Substitutions in a minibinder against an antibiotic biosynthesis monooxygenase

The target is an antibiotic biosynthesis monooxygenase from Actinomycetes.

Target sequence: MFIVANELVVDEMNQAQFESAFAQSMRATLPGVPGLLRASLLAPRETGHGYVSTLEFESEDAYRAYLESSAFRAAHPWPGRVPLVSSSLSTYSVHTDLTGGDLAAPGE

Starting binder sequence: SRAELRALIRYQRSQVNQGLSWLLEIYRAFKEANAELSRRFERLLARLRRLQARRVRTPAEQRRLYRRQMDVLRQMMAVLEELFRAHRRARQ

The two are predicted to dock like this:
């Protein structure tokens, strides 16, 4: 599993417009993307922290296919809709993954 | 005014940086597909960096600088589209 995280710092005056535009773009462009397992926009809880957009792909090859797709181009309009203070992209391979039953207490 | 110029610079710099960010995302993922195309992309990147370093004194100068930066970004995207084709050929 391959995870892409994009931190997006947005001035307070632009945050409502950013959230609306970003969520709308996610709904319009991401359904049907091959190999995309999950997509989230995380809102910061502390002043001065950025949003985090996460995409979870089956593989790095699925991510590369996404980058050359029309869905990717549609999600990145030129010029951008909302000014950002900054952005920073990171990519990850999942090292350890505990879910559902893995997190259940081992009996009483 | 000076405040108006600063606001224009912040806005247009944000737009250039957003475009550059996703071009670099693509580039890092595909740069191995063709060495000549990658060298061309990096020459354009260097040109963009030189433009980013310029100082301006008027809104007119800033708007001209922005147009040049956008033109370089469009040329960079054209190179990335050629990298996509090179990548697809290598996988066939």
């Amino acid at each position: 599993m391959f995870i892409v995280a994009n931190e997006l710092v947005v001035d307070e005056m632009n945050q409502a417009q950013f959230e609306s535009a970003f969520a709308q773009s996610m709904r319009a462009t991401l359904p049907g993307v091959p190999g995309l397992l999950r997509a989230s926009l995380l809102a910061p809880r502390e002043t001065g922290h950025g949003y985090v957009s996460t995409l979870e792909f089956e593989s790095e090859d699925a991510y590369r296919a996404y980058l050359e797709s029309s869905a990717f181009r549609a999600a990145h309009p030129w010029p951008g809709r909302v000014p950002l203070v900054s952005s920073s992209l990171s990519t990850y391979s999942v090292h350890t993954d505990l879910t559902g039953g893995d997190l259940a207490a081992p009996g009483e | 005014s000076r405040a108006e110029l600063r606001a224009l610079i912040r806005y247009q710099r944000s737009q250039v940086n957003q475009g550059l960010s996703w071009l670099l995302e693509i580039y890092r993922a595909f740069k191995e597909a063709n060495a000549e195309l990658s060298r061309r992309f990096e020459r354009l990147l260097a040109r963009l960096r030189r433009l980013q370093a310029r100082r301006v004194r008027t809104p007119a100068e800033q708007r001209r600088l922005y147009r040049r930066q956008m033109d370089v970004l469009r040329q960079m995207m054209a190179v990335l589209e050629e990298l996509f084709r090179a990548h697809r050929r290598a996988r066939q």

All structures and outcomes here are computed rather than measured, and real binding may differ.

The first mutant puts phenylalanine in place of Gln18 and leucine in place of Glu25, both in the binder's first helix. Gln18 hydrogen-bonds to the backbone of target Val82 and rests against Leu84, while Glu25 hydrogen-bonds to target Tyr63 and lies against Leu67 and Leu89. The predicted outcome is a large loss of binding. Phe18 still meets target Leu84, and Leu25 meets Tyr63, Leu89 and Thr91, but neither side chain can hydrogen-bond. That may explain the loss, though the two effects cannot be separated.

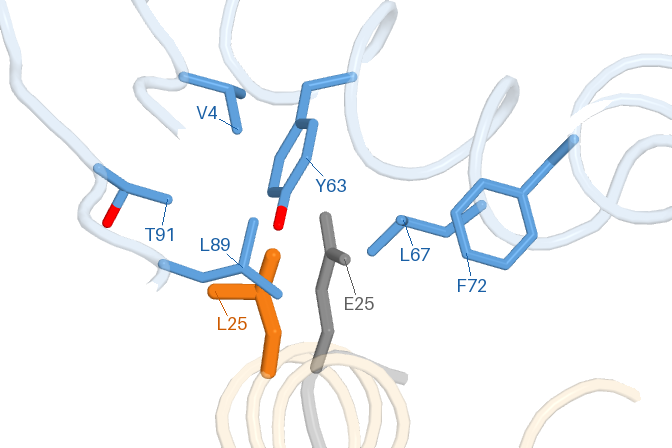
Leucine in place of Glu25, with the old side chain gray, the new one orange, and target residues including Tyr63, Leu67 and Leu89 blue. Dashes in these pictures mark polar contacts in a single prediction; some don't hold up in repeat predictions, and the text doesn't count them.

The next mutant has glutamate in place of Arg88, which reaches from the binder's third helix to form a salt bridge with target Glu68. In short, binding is likely much worse. The binder has no reliable predicted position on the target, plausibly because an attraction has become a repulsion.

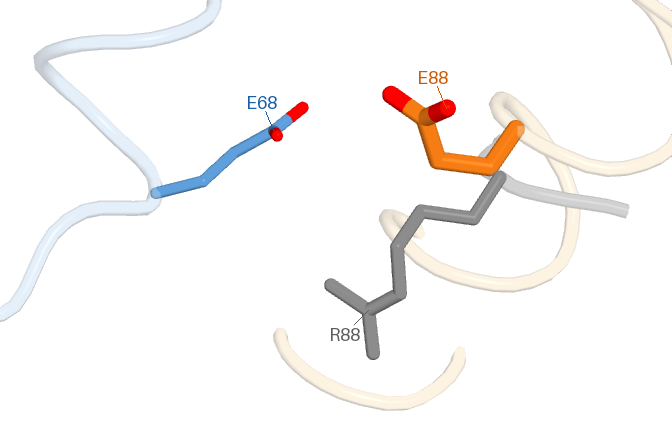
Glutamate in place of Arg88, with target Glu68.

Histidine goes in place of Glu25, the binder's hydrogen-bond partner for target Tyr63. This mutant likely ranks below the parent, which is still the starting design. His25 keeps that bond and the packing on target Leu67 and Leu89, and binder Leu23 gains contact with target Trp78. The contacts do not explain the decline.

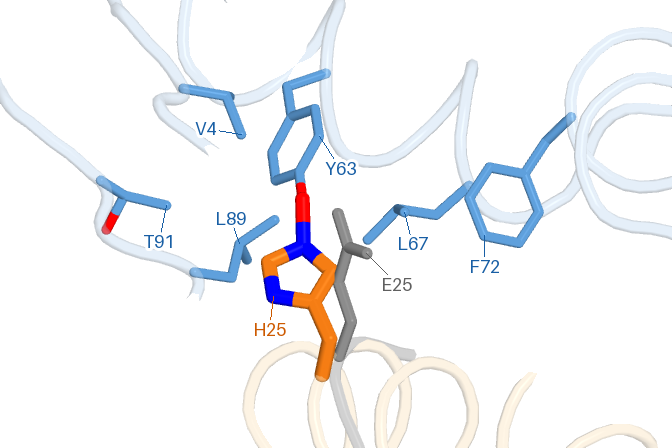
Histidine in place of Glu25, near target Tyr63, Leu67 and Leu89.

Methionine in place of Glu81 changes a third-helix residue that forms a salt bridge with target Arg73. The modelled interface is far less stable. Met81 makes no lasting contact with the target, which suggests that the charge is what makes this position useful.

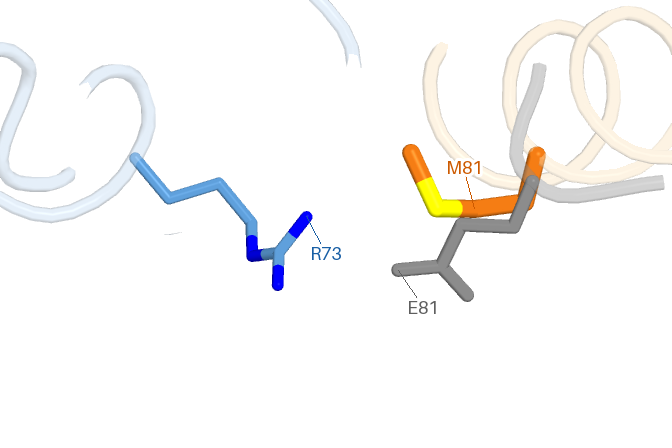
Methionine in place of Glu81, with target Arg73.

One turn along that helix, methionine goes in place of Phe84, which leans on target Glu68. Predicted binding improves, and this mutant becomes the parent. Met84 also rests on Glu68, while binder Trp22 shifts from target Phe72 to Pro77. A flexible chain may fit beside the glutamate more easily than a rigid ring.

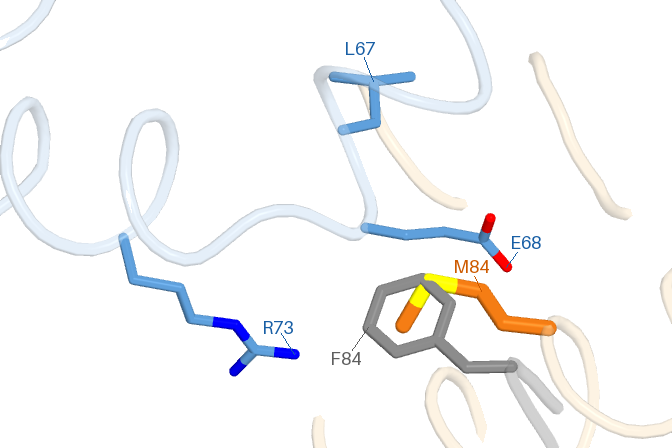
Methionine in place of Phe84, near target Leu67, Glu68 and Arg73.

Aspartate in place of Glu32 shortens a first-helix side chain that has no steady partner on the target. The expected outcome is no real change in binding, and the parent stays. Asp32 likewise makes no steady contact and keeps the same charge, so the interface probably feels little difference.

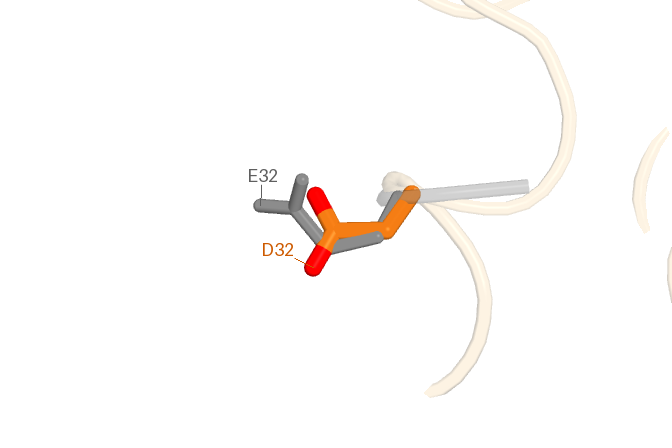
Aspartate in place of Glu32, with no target residue close enough to draw.

Leucine goes in place of Phe30, whose ring extends from the first helix across Arg64, Leu67 and Glu68 of a target helix. The prediction, in brief, is much worse binding. Leu30 reaches only Glu68, and binder Ser21 loses a hydrogen bond to target Ser87. Leucine is hydrophobic too, but seems too small to cover this patch.

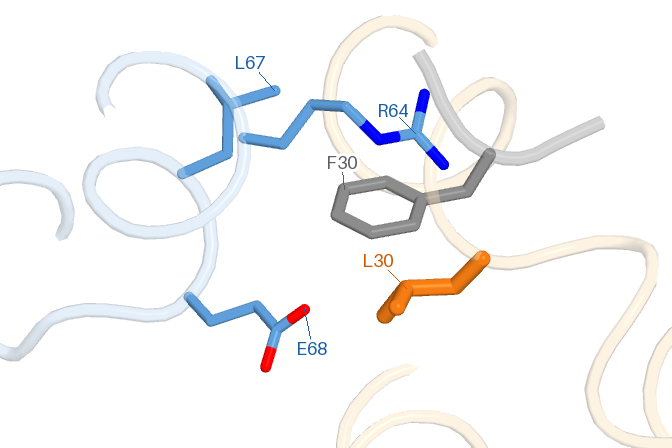
Leucine in place of Phe30, near target Arg64, Leu67 and Glu68.

Another mutant combines arginine in place of Phe30 with tyrosine in place of Met70. Phe30 covers the patch around target Leu67, and Met70, in the third helix, touches target Trp78. The mutant likely ranks far below the parent, and its placement on the target is uncertain. A positive charge beside target Arg64 could be unfavorable, as could a bulkier neighbor for Trp78, but neither is tested alone.

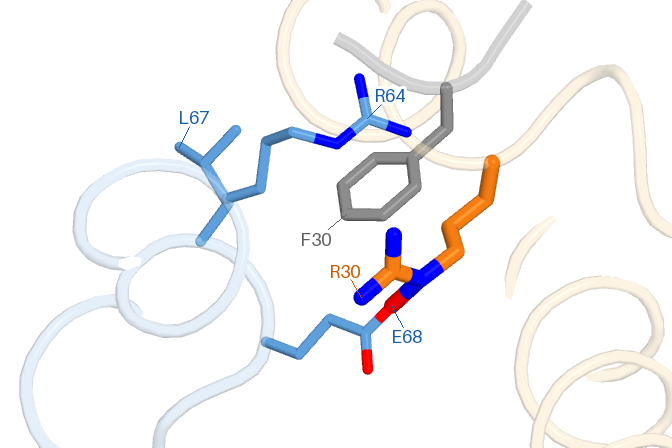
Arginine in place of Phe30, with target Arg64, Leu67 and Glu68.

Arginine in place of Gln15 comes with methionine in place of Arg91. In the first helix, Gln15 touches target Pro79 and hydrogen-bonds to the backbone of Gly80; Arg91, near the binder's end, has no regular partner. The resulting interface is plausibly less stable. Arg15 preserves the glutamine's interactions and Met91 only grazes target Asp61, so the contacts offer no clear cause.

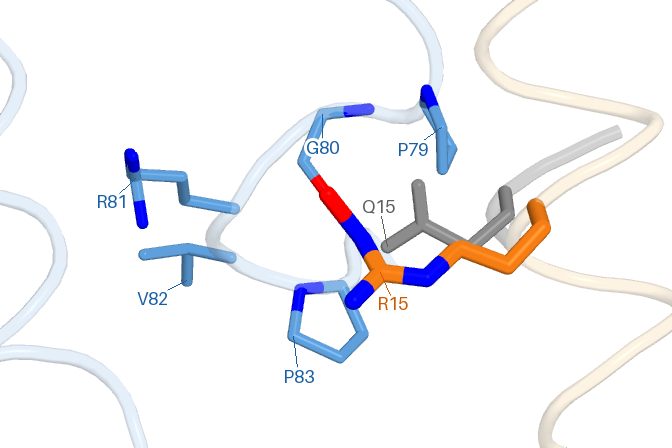
Arginine in place of Gln15, beside the target loop from Pro79 to Pro83.

Arginine in place of Gln15, next to target Pro79 and Gly80, is now paired with leucine in place of Tyr11, a first-helix residue without steady target contact in this parent. Binding probably persists unchanged, and neither substitution is kept. Leu11 finds no partner, and Arg15 touches Pro79 but loses the bond to Gly80. Binder Gln18 picks up a bond to that backbone, perhaps compensating.

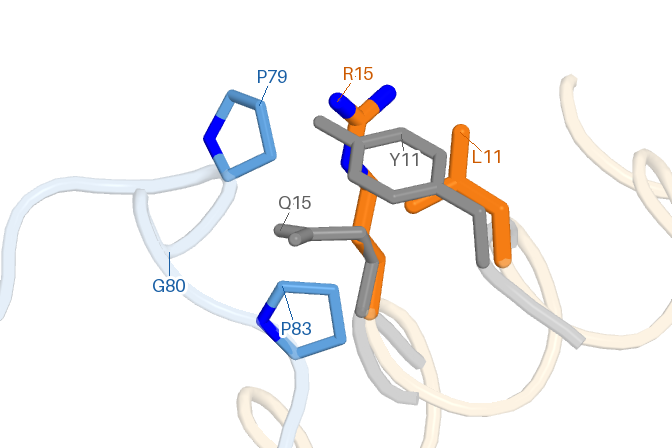
Arginine in place of Gln15 and leucine in place of Tyr11, near target Pro79, Gly80 and Pro83.

Arginine in place of Glu25 reverses the charge of the binder residue lying against target Tyr63, Leu67 and Leu89. The computed outcome is a loss of binding. Arg25 leaves Tyr63, hydrogen-bonds to target His76, and packs against Leu67, Phe72 and Leu89. Since histidine keeps the Tyr63 bond and also loses ground, glutamate's charge or shape may matter beyond that bond.

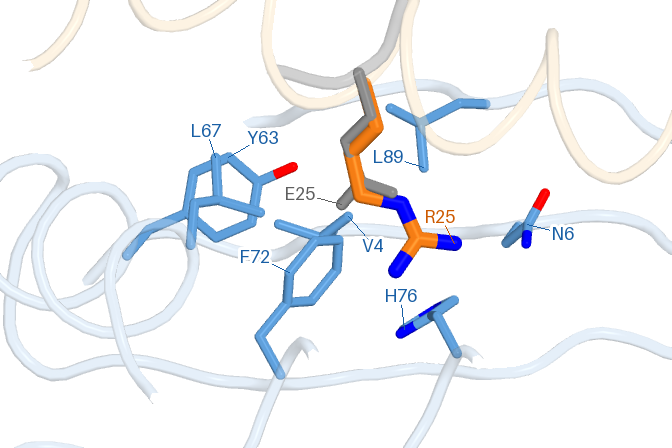
Arginine in place of Glu25, among target Tyr63, Leu67, Phe72, His76 and Leu89.

Isoleucine goes in place of Arg88, the binder's salt-bridge partner for target Glu68. Put briefly, binding is likely much worse. Ile88 hardly reaches Glu68. Both a neutral and an acidic replacement fare poorly, so the salt bridge itself appears important.

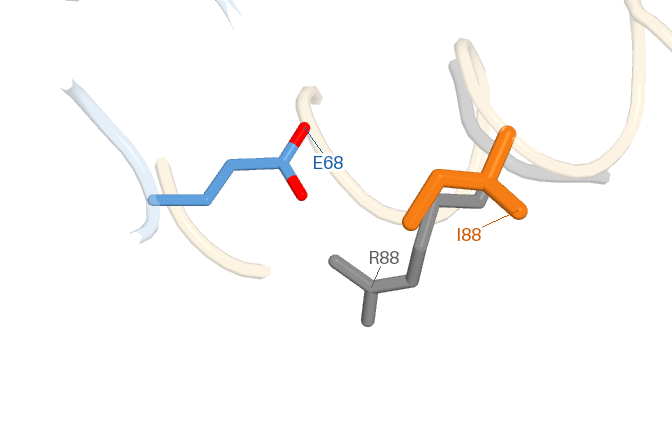
Isoleucine in place of Arg88, with target Glu68.

Valine goes in place of Gly19, a first-helix residue that only brushes Trp78 in the target's loop. This mutant likely ranks above the parent and takes over as parent, carrying Met84 with it. Val19 nestles against Trp78, and binder Met77 now touches that ring too, although binder Ser21 loses its bond to target Ser87. Valine probably fills space that glycine leaves empty beside the tryptophan.

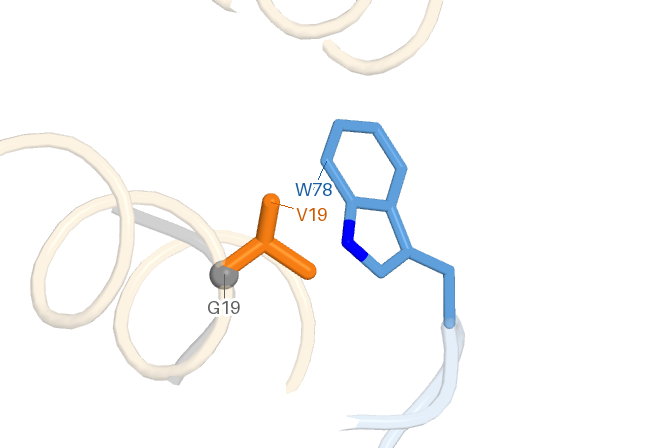
Valine in place of Gly19, with target Trp78.

Isoleucine in place of Ala29 enlarges a first-helix residue whose backbone hydrogen-bonds to target Arg64. The interface is predicted to be far less stable. Ile29 presses on target Tyr63 and Arg64 without that bond. Binder Gln18 loses its bond to target Val82, binder Glu25 leaves target Leu67, and binder Trp22 moves from target Pro77 back to Phe72. The added bulk seems to displace the helix along its length.

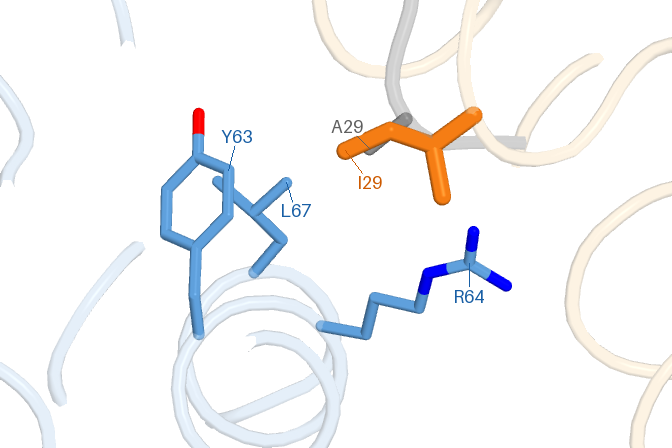
Isoleucine in place of Ala29, near target Tyr63, Arg64 and Leu67.

Lysine in place of Val19 is combined with aspartate in place of His87. Val19 sits against target Trp78, while His87, in the third helix, makes only glancing contact with target Arg64. Binding probably deteriorates. Lys19 still touches Trp78, but binder Trp22 and Met77 no longer do, and binder Tyr11 leaves target Pro83. Asp87 forms a salt bridge with Arg64, yet lies near the like charge of target Glu68. Either looser packing or repulsion could outweigh the new bridge.

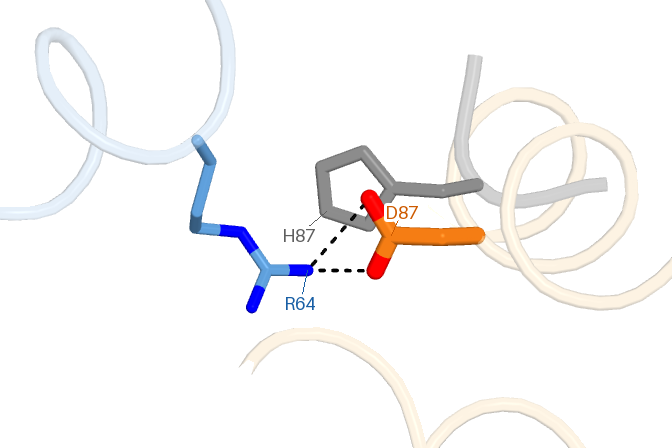
Aspartate in place of His87, with target Arg64.

Aspartate goes in place of both Glu32, which has no steady target contact, and Met77, which touches target Trp78 from the third helix. The predicted outcome is a gain in binding, and both substitutions join Val19 and Met84 in the new parent. Asp77 stays against Trp78 and adds a salt bridge with target Arg73. Asp32 remains unengaged and makes little difference alone in the earlier parent, so Asp77 is the likelier source of the gain.

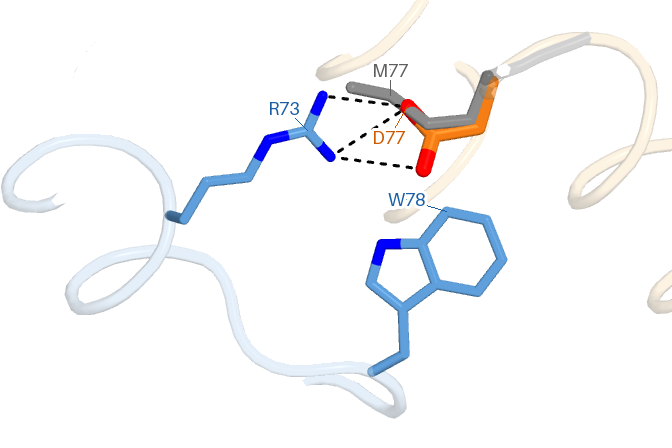
Aspartate in place of Met77, with target Arg73 and Trp78.

Tyrosine goes in place of Met84, the binder residue resting on target Glu68. The short answer is that binding is likely worse. Tyr84 keeps that contact, but binder Glu81 loses its salt bridge with target Arg73. Methionine outranks both phenylalanine and tyrosine here, suggesting that a ring fits this space less well.

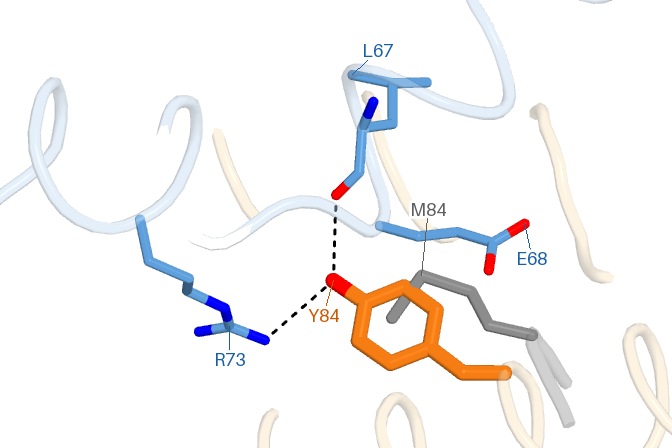
Tyrosine in place of Met84, near target Leu67, Glu68 and Arg73.

Glutamine goes in place of Arg28, a first-helix residue that just skims target Leu89. This mutant likely ranks alongside the parent and is not carried forward. Gln28 has no persistent contact, while binder His87 settles against target Arg64. The arginine's light touch apparently contributes little.

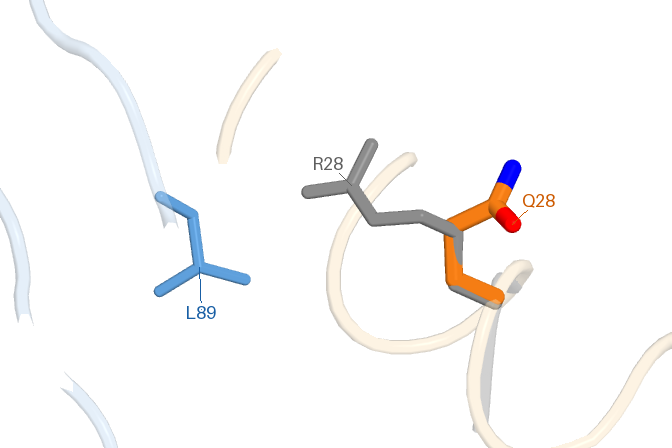
Glutamine in place of Arg28, with target Leu89.

Glutamate in place of Ala29 comes with leucine in place of Phe30. Ala29 bonds through its backbone to target Arg64, and Phe30 spans target Arg64, Leu67 and Glu68. The modelled interface is much less stable. Glu29 forms a salt bridge with Arg64 and meets target Tyr63 and Leu67, but approaches the like charge of target Glu60. Leu30 scarcely touches Glu68. Leucine alone causes a large predicted loss in an earlier parent, so it could account for this one, leaving glutamate's effect unclear.

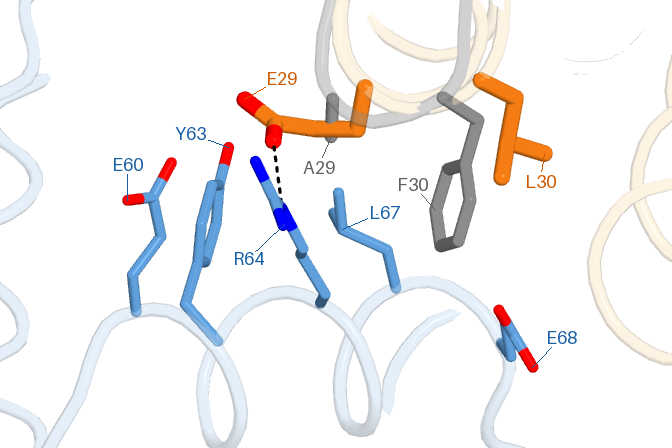
Glutamate in place of Ala29 and leucine in place of Phe30, near target Glu60, Tyr63, Arg64, Leu67 and Glu68.

The best design overall carries valine in place of Gly19, aspartate in place of both Glu32 and Met77, and methionine in place of Phe84. It is predicted to bind far better than the starting design, with a confidently modelled interface.

Final binder sequence: SRAELRALIRYQRSQVNQVLSWLLEIYRAFKDANAELSRRFERLLARLRRLQARRVRTPAEQRRLYRRQMDVLRQMDAVLEELMRAHRRARQ

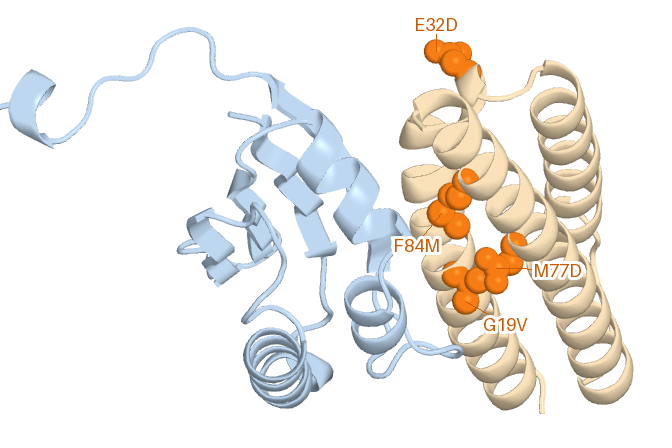
The final complex, with the target pale blue, the binder pale orange, and side chains that differ from the start as orange spheres.

The predictions favor a binder that surrounds target Trp78 with mostly hydrophobic side chains. Binder Val19, Trp22, Leu23, Met70, Leu73 and Arg74 all meet that residue, with valine preferred to glycine at position 19. Nearby, binder Gln18 and Ser14 hydrogen-bond to the loop's backbone at target Val82 and Leu84.

Along the target's helices, the predictions favor complementary charges: binder Asp77 and Glu81 for target Arg73, and binder Arg88 for target Glu68. They also favor glutamate at binder position 25 beside target Tyr63, small alanine at 29, a broad phenylalanine ring at 30, and flexible methionine at 84. Positions 28 and 32 tolerate the mild substitutions tried.

The changes to avoid, by these predictions, are removing the charge at binder position 81 or 88, replacing Glu25, shrinking Phe30, adding branched bulk at 29, and putting an aromatic ring at 84.